Antibody variants against a winged helix-turn-helix protein

A phenylalanine, set in a loop between a leucine and a proline, was the landmark of this site. It belonged to our target, a winged helix-turn-helix domain-containing protein from Sphaerotilaceae, and the binder was an antibody Fv. Every structure here was modelled, and computation alone decided whether a swap strengthened binding, weakened it or left it as it was.

Target: MHQEKRTTPEKEAALKALRNEFIGTDAGTQGQRALAALRLFPLTTFELSRCLDVYHPPARIKELRQAGHNIVTLRETVTTEAGVKHSLGKYVLLREAGEERAA

Starting Fv: VH: QVQLKESGPGLVQPSQTLSLTCTVSGFSITSSSYNWVRQATGRGLEWMGGVLYSGLTFYNSALKSRLTITRDTSKSQVFLKMHSLQSEDTATYYCARKSPISTKNPSERFAWGQGTTVTVSS VL: DIQMTQSPASLSASLGETVTIECRASEDIEIMVAWYQQKPGKSPQLLIYNAKFLATGVPSRFSGSGSGTQYSLKINSLQSEDVASYFCQHIASLYTTFGGGTKLELK

The two are predicted to dock like this:
Amino acid sequence: MHQEKRTTPEKEAALKALRNEFIGTDAGTQGQRALAALRLFPLTTFELSRCLDVYHPPARIKELRQAGHNIVTLRETVTTEAGVKHSLGKYVLLREAGEERAA
Amino acid sequence: QVQLKESGPGLVQPSQTLSLTCTVSGFSITSSSYNWVRQATGRGLEWMGGVLYSGLTFYNSALKSRLTITRDTSKSQVFLKMHSLQSEDTATYYCARKSPISTKNPSERFAWGQGTTVTVSS
Amino acid sequence: DIQMTQSPASLSASLGETVTIECRASEDIEIMVAWYQQKPGKSPQLLIYNAKFLATGVPSRFSGSGSGTQYSLKINSLQSEDVASYFCQHIASLYTTFGGGTKLELK
């Protein structure tokens, strides 16, 4: 069983506050919540679904990538108590669409 | 354009309470988080704590016991209070913004004030 | 709290040289690193966000790299205007810390 990393209470509170700023269940609104949160934190699919009500996180991330946002998935290998290795992914926003370039 | 301006007493005696104000212009302070960072002369930057866009506060564990951050959204002001001052608290104090709101210029998401110098002198 | 260890603390170099400043995090900070330049008497100014992306207006002789716990700032072809202190900061959470800084001087 993998139980090593959990969302801190402070991060959970910050994500729920963003959820309350972008109320709605349509895909566009879910994408807005995801993008706002990604400006502040790396996010797992679990955090997107449970803290931000992003019901299909990979689909929303794909849509954001298609809109030109540079979002990477970072992989971390963790070992369960049973000794089995798992890949744990987090989404990281590197650069938004439309950001100004350096000189 | 977001602008941040720190103000405070300049000179304070040991054991007294420091009160600083960060005045924010341009937009409502409920759209971003604001942080306090200090720097002793010739030293590095120390993050002290902040207030999230929701009003939630969070603190550097080393300072938490004597530090309170608040805000007045109607005046677009963020406050820092720190009690039990010592000479080691002599520093320039900065207010800094971190925003979940899109900007085309990343420097505006991470905007800093000019700083206010506080001397704790016995 | 995540600790940021920055090296060297001070650095002396000649015009036109390439310099590298290192920053190590006590745990994986997932590329969410900012670099700042601070000139005497001024507030810090953002140079690089998310490890490698230059802030608006920053010359291309600055570059950032790294992943996991290890990050670097490189200045190619050093110019006199680059004399400053430089700081890294992890930005992956509400709680953030800065590296100890690097004071860059000309020989």

Numbering ran sequentially along each chain, with no antibody scheme. Antibody residues carry VH or VL, and all others belong to the target.

That landmark, Phe41, sat between Leu40 and Pro42. To one side lay helical residues including Glu10, Ala14 and Leu18. To the other lay strands bearing Leu74, Val92 and Leu94, with Glu76 and Lys90 alongside, and then a glutamate-rich tail. A script chose the swaps, and each trial was compared with the incumbent, the best design up to that point.

1. For VH I101L+S102M+N105K, the predicted effect was strongly negative, and the complex could not be modelled with confidence. In CDR-H3, VH Ser102 had hydrogen-bonded to Glu96, while VH Ile101 and VH Asn105 had only grazed Arg39 and Glu100. Methionine lacks serine's hydroxyl, so losing that bond was a plausible cause, though the swaps were not separated.

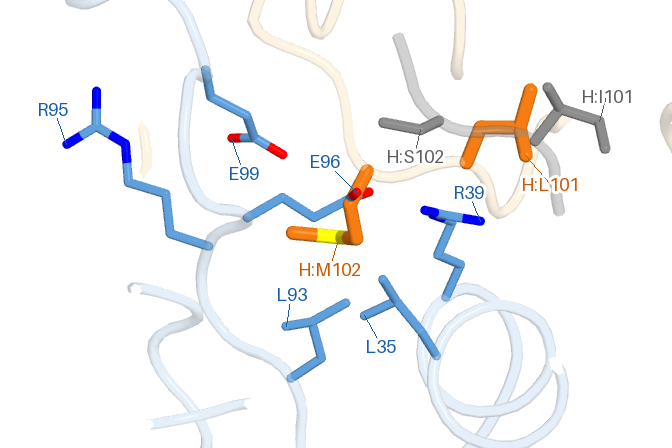
VH S102M and I101L laid onto the earlier pose near target Arg39, Arg95 and Glu96, with old side chains gray, new ones orange and target residues blue. Throughout, dashed lines are the polar contacts of just the one model drawn; the text follows the consensus of the predictions, so the two can differ.

2. VL I31L had a positive predicted effect and became the incumbent. In CDR-L1, the isoleucine had rested against Leu74, whereas the leucine reached Leu94, and in later models both. Leucine branches farther from the backbone, which may have suited this hydrophobic strand surface. The contacts gave only a partial explanation, since VL Met32 also lost Phe41 and VL Ala92 lost Pro42.

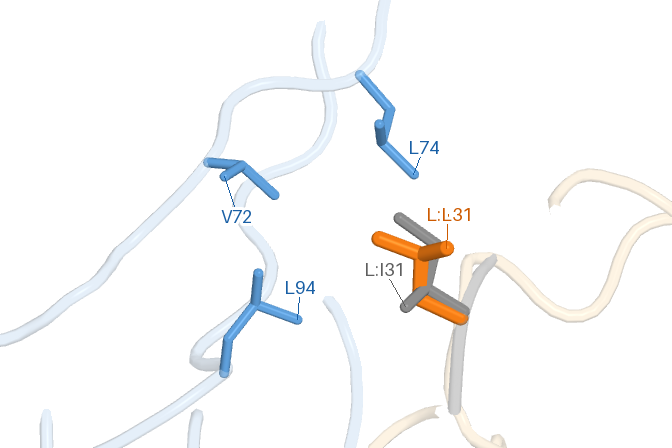
VL I31L beside target Val72, Leu74 and Leu94.

3. With VH S107L+VL S93A, the predicted effect was positive, and both swaps were carried forward. VH position 107 made no lasting target contact before or after. In CDR-L3, VL Ser93 had skimmed Phe41, but alanine settled against both Leu40 and Phe41. Removing a hydroxyl beside nonpolar side chains could have helped, although the credit belonged to the pair. Other contacts shifted too: VH Leu56 gained Glu10, while VH Lys98 left Leu40.

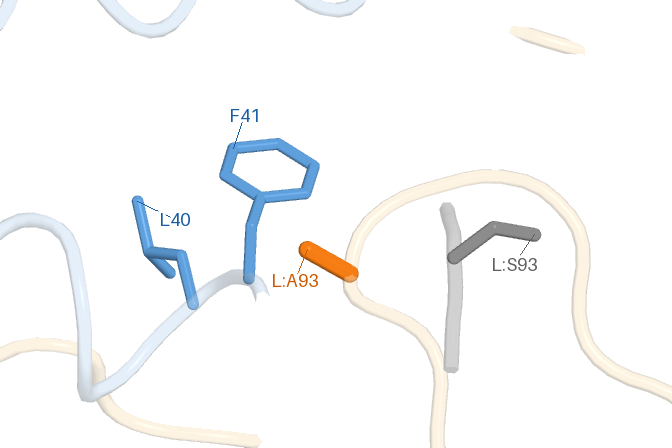
VL S93A by target Leu40 and Phe41, with the old binder laid onto the new pose.

4. The predicted effect of VL F53Y was neutral. Either ring in this CDR-L2 position lay against Leu94 and Arg95, and the tyrosine hydroxyl added a hydrogen bond to Asn70. Such a bond may merely replace one with water, which could explain why it bought nothing. The incumbent stayed.

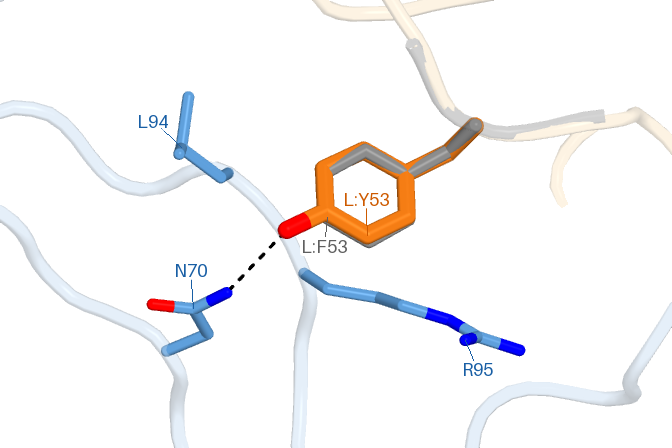
VL F53Y with target Asn70, Leu94 and Arg95.

5. VH P100I+VL A92D also came out neutral in the prediction and was set aside. VH Ile100 kept the proline's contact with Leu40 and made a backbone hydrogen bond to Arg39, as the proline had in the starting model. VL Ala92 had been out of steady contact, and the aspartate only brushed Leu40 and Phe41, which offered its charge no partner.

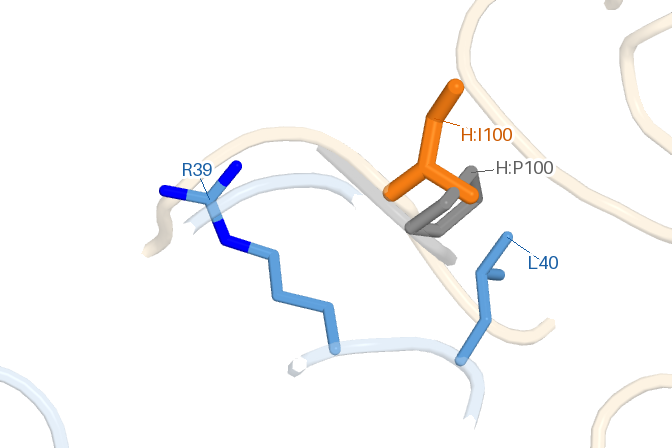
VH P100I next to target Arg39 and Leu40.

6. For VL L31W+K52Y, the predicted effect was again neutral. The tryptophan covered Val72 and Val92 as well as the leucine's partners, Leu74 and Leu94, while VL position 52 stayed clear of the target. Elsewhere, VH Arg109 lost its salt bridge to Glu96. That may have offset the broader coverage, or the extra bulk may simply have added little. Neither swap was kept.

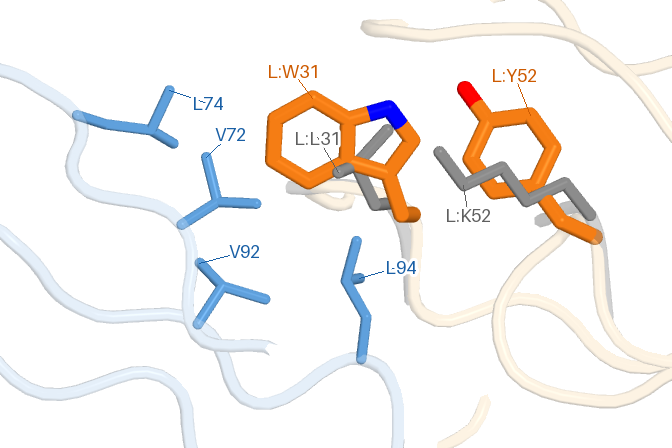
VL L31W and K52Y, with target Val72, Leu74, Val92 and Leu94.

7. A negative predicted effect followed VH Y53G+K104P+VL M32L. In CDR-H2, VH Tyr53 had hydrogen-bonded to the Ala14 backbone and leaned on Leu18 and Leu40. Glycine did none of this, and neighboring VH Leu52 lost Ala14. VH Pro104 preserved the backbone bond with Glu100 but gave up Gly98, and VL Leu32 added Val92 to the methionine's contact with Pro42. Removing the tyrosine seemed the likeliest cause, though it was not tested alone.

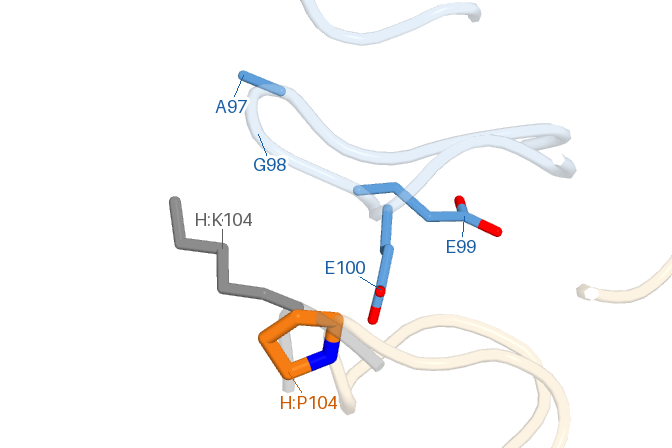
VH K104P along target Ala97, Gly98, Glu99 and Glu100.

8. VH P100I+VL E30L+M32L gave a positive predicted effect, and this variant took over as incumbent. VL Glu30 had formed a salt bridge with Lys90, but had also sat near the like charge of Glu76. Leucine gave up both interactions, retained nonpolar contact with Pro42, Leu74 and Lys90, and reached Val92. VL Leu32 also added Val92, and VH Ile100 again bonded through its backbone to Arg39. Relieving repulsion while covering the strands was a reasonable explanation. Only VL E30L was new in this trial, but its contribution was not isolated.

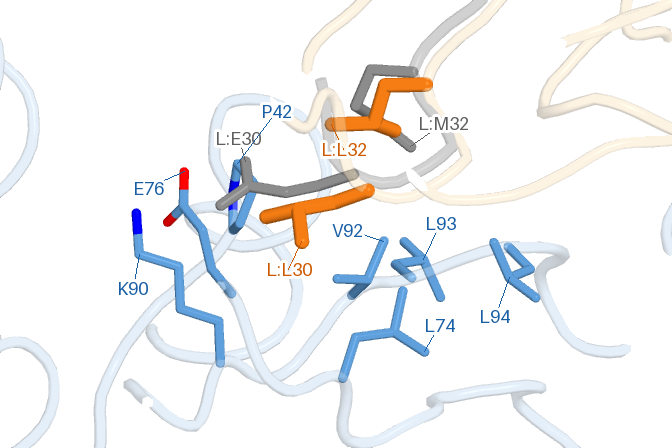
VL E30L and M32L among target Pro42, Leu74, Glu76, Lys90 and Val92.

9. The predicted effect of VH L52E+S99Y was strongly negative, and no reliable binding arrangement emerged. VH Leu52 had rested on Ala14, and VH Ser99 had been in slight contact with Arg39. A charge against the alanine's methyl group, or a large ring in the serine's place, could each have disrupted the fit.

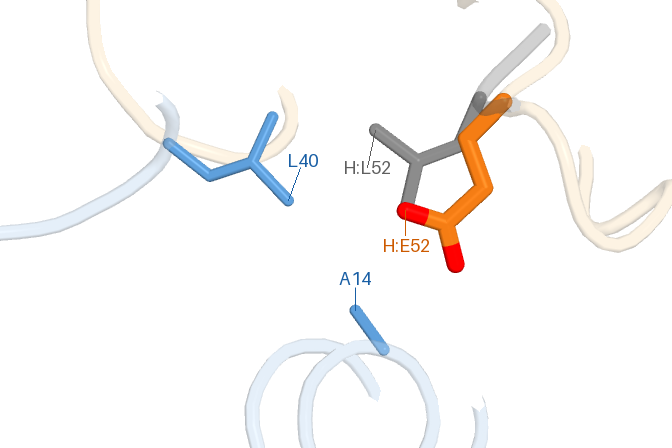
VH L52E laid onto the earlier pose near target Ala14 and Leu40.

10. VL A55G was neutral in its predicted effect. This CDR-L2 alanine had just reached Ala102 in the tail, and glycine let that contact go. The methyl group apparently contributed little, and the incumbent remained.

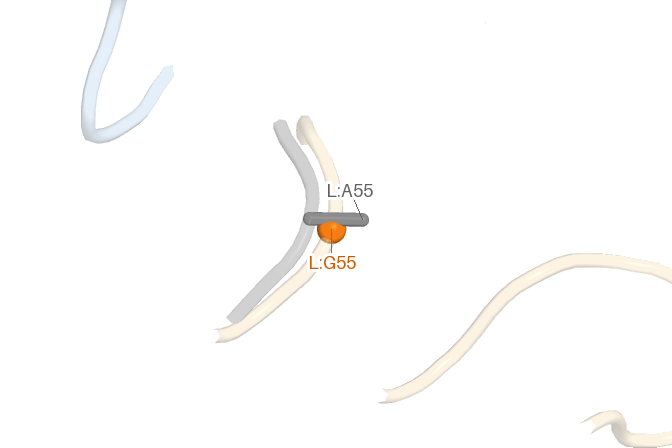
VL A55G, with no target residue close enough to be drawn.

11. VH S33N likewise left predicted binding about where it was. Both serine and asparagine in this CDR-H1 position only grazed Leu40, whose side chain offered an amide nothing to bond with. The serine stayed.

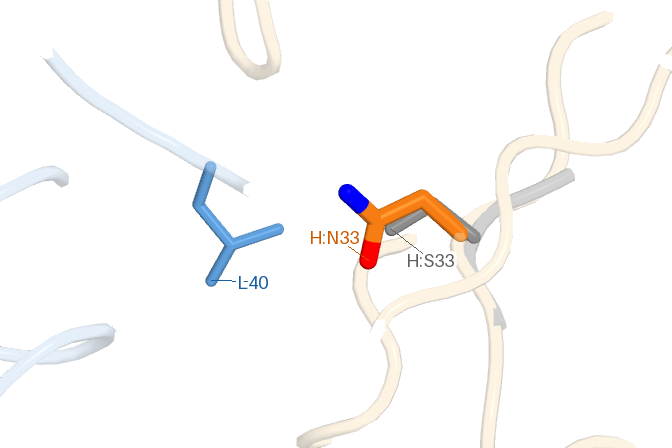
VH S33N near target Leu40.

12. With VL L31V, the predicted effect was neutral. The shorter valine hardly reached Leu74 and Leu94, where leucine had made proper contact. Since tryptophan had also been tolerated, contact area did not explain this position, nor why leucine had beaten isoleucine. Leucine was retained.

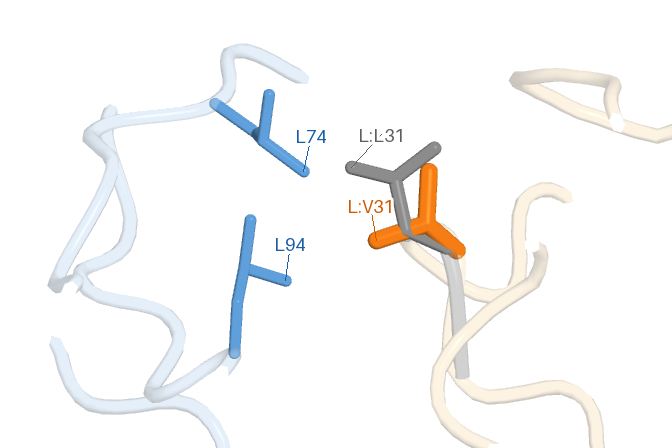
VL L31V facing target Leu74 and Leu94.

13. VH I101L+VL N50I+Y95E had a strongly negative predicted effect, leaving the antibody's placement uncertain. VL Asn50 had hydrogen-bonded to the Leu94 backbone, which an isoleucine side chain cannot do. VL Tyr95 had hydrogen-bonded to Glu10, which a glutamate would probably repel. VH Ile101 had only skirted Arg39, yet its swap had also appeared in trial 1, so it could not be cleared of blame.

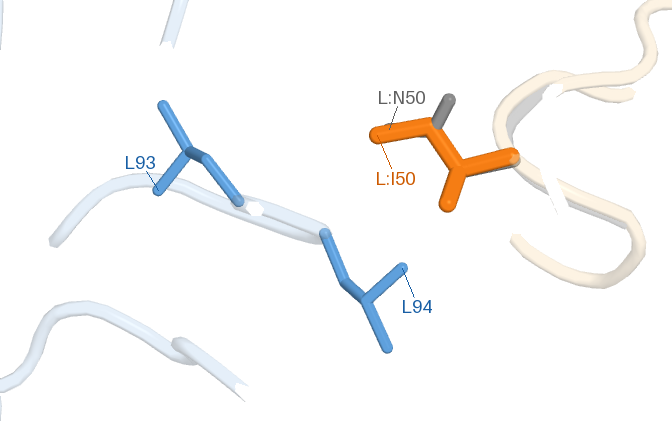
VL N50I laid onto the earlier pose beside target Leu93 and Leu94.

14. For VH R109N+VL A93W+L94I, the predicted effect was negative. VH Arg109 had formed salt bridges with Glu96 and Glu99, whereas asparagine merely brushed Glu99. VL Trp93 kept Leu40 but lost the alanine's contact with Phe41, and VL Ile94 met Glu10 and Phe41 just as leucine had. Lost charge pairing or a poorly fitting tryptophan could have been responsible.

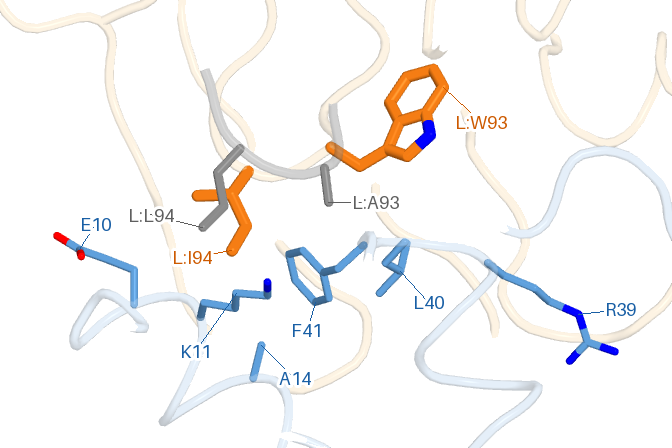
VL L94I and A93W near target Glu10, Leu40 and Phe41.

15. A neutral predicted effect came from VH S54N+I100L+VL F53I. VH Asn54 sat more closely against Ala17 than serine had. VH Leu100 kept Arg39 and Leu40 while extending to Leu18 and Ala36, and VL Ile53 preserved contact with Leu94 and Arg95. However, VL Tyr49 lost its hydrogen bond to Arg95, so gains and losses may have cancelled. The incumbent held.

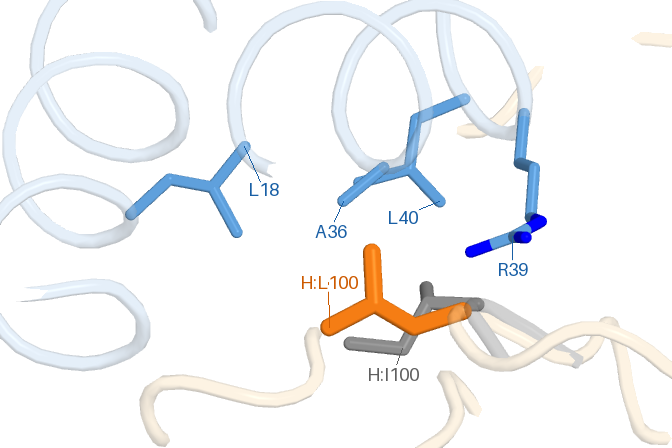
VH I100L among target Leu18, Ala36, Arg39 and Leu40.

16. VH S33N+P106T was predicted to be neutral and was not kept. VH Asn33 again grazed Leu40, and VH Thr106 lost the proline's faint contact with Glu99 and Glu100. VH Ser102 and VH Arg109 both let go of Glu96, and VH Leu52 left Ala14. The contacts did not explain why this cost so little, and they cautioned against treating any of those interactions as indispensable.

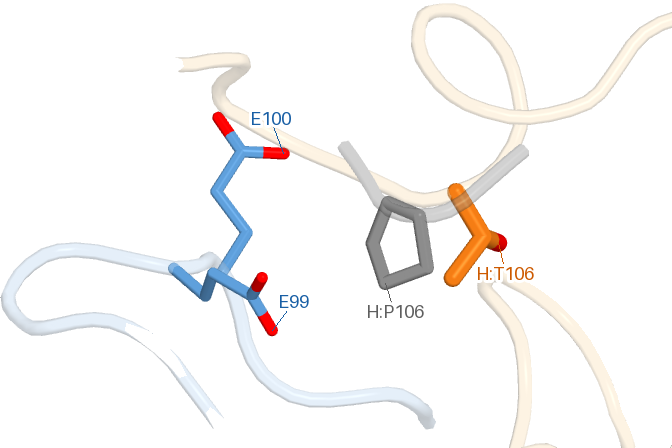
VH P106T near target Glu99 and Glu100.

The best design was the one from trial 8, carrying VH P100I+S107L and VL E30L+I31L+M32L+S93A. Its predicted binding was far better than that of the starting Fv, and its interface was modelled with confidence.

Final Fv: VH: QVQLKESGPGLVQPSQTLSLTCTVSGFSITSSSYNWVRQATGRGLEWMGGVLYSGLTFYNSALKSRLTITRDTSKSQVFLKMHSLQSEDTATYYCARKSIISTKNPLERFAWGQGTTVTVSS VL: DIQMTQSPASLSASLGETVTIECRASEDILLLVAWYQQKPGKSPQLLIYNAKFLATGVPSRFSGSGSGTQYSLKINSLQSEDVASYFCQHIAALYTTFGGGTKLELK

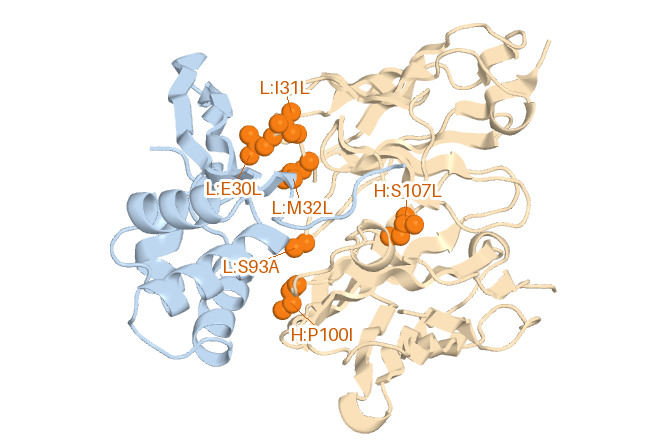
The whole final complex, with the target pale blue, the binder pale orange and side chains that differ from the start as orange spheres.

So what did this target want? The predictions favored nonpolar cover for Pro42 and the strands, supplied by leucines at VL 30, 31 and 32, with no acid near Glu76 at VL 30. Around Leu40 and Phe41, they favored a small VL Ala93, with aliphatic side chains at VL 94 and VH 100. Against the helix, they favored keeping VH Leu52 and VH Tyr53.

They also favored retaining polar partners: VL Asn50 for the Leu94 backbone, VL Tyr95 for Glu10, and VH Ser102 and VH Arg109 for the acidic tail. That advice was less certain, because those residues were only ever replaced alongside others. On the same grouped evidence, the swaps to avoid were those that put acids against Ala14 or Glu10, stripped away the VH 53 ring, or added bulk at VH 99 or VL 93. Extra contact alone was no guarantee of better predicted binding.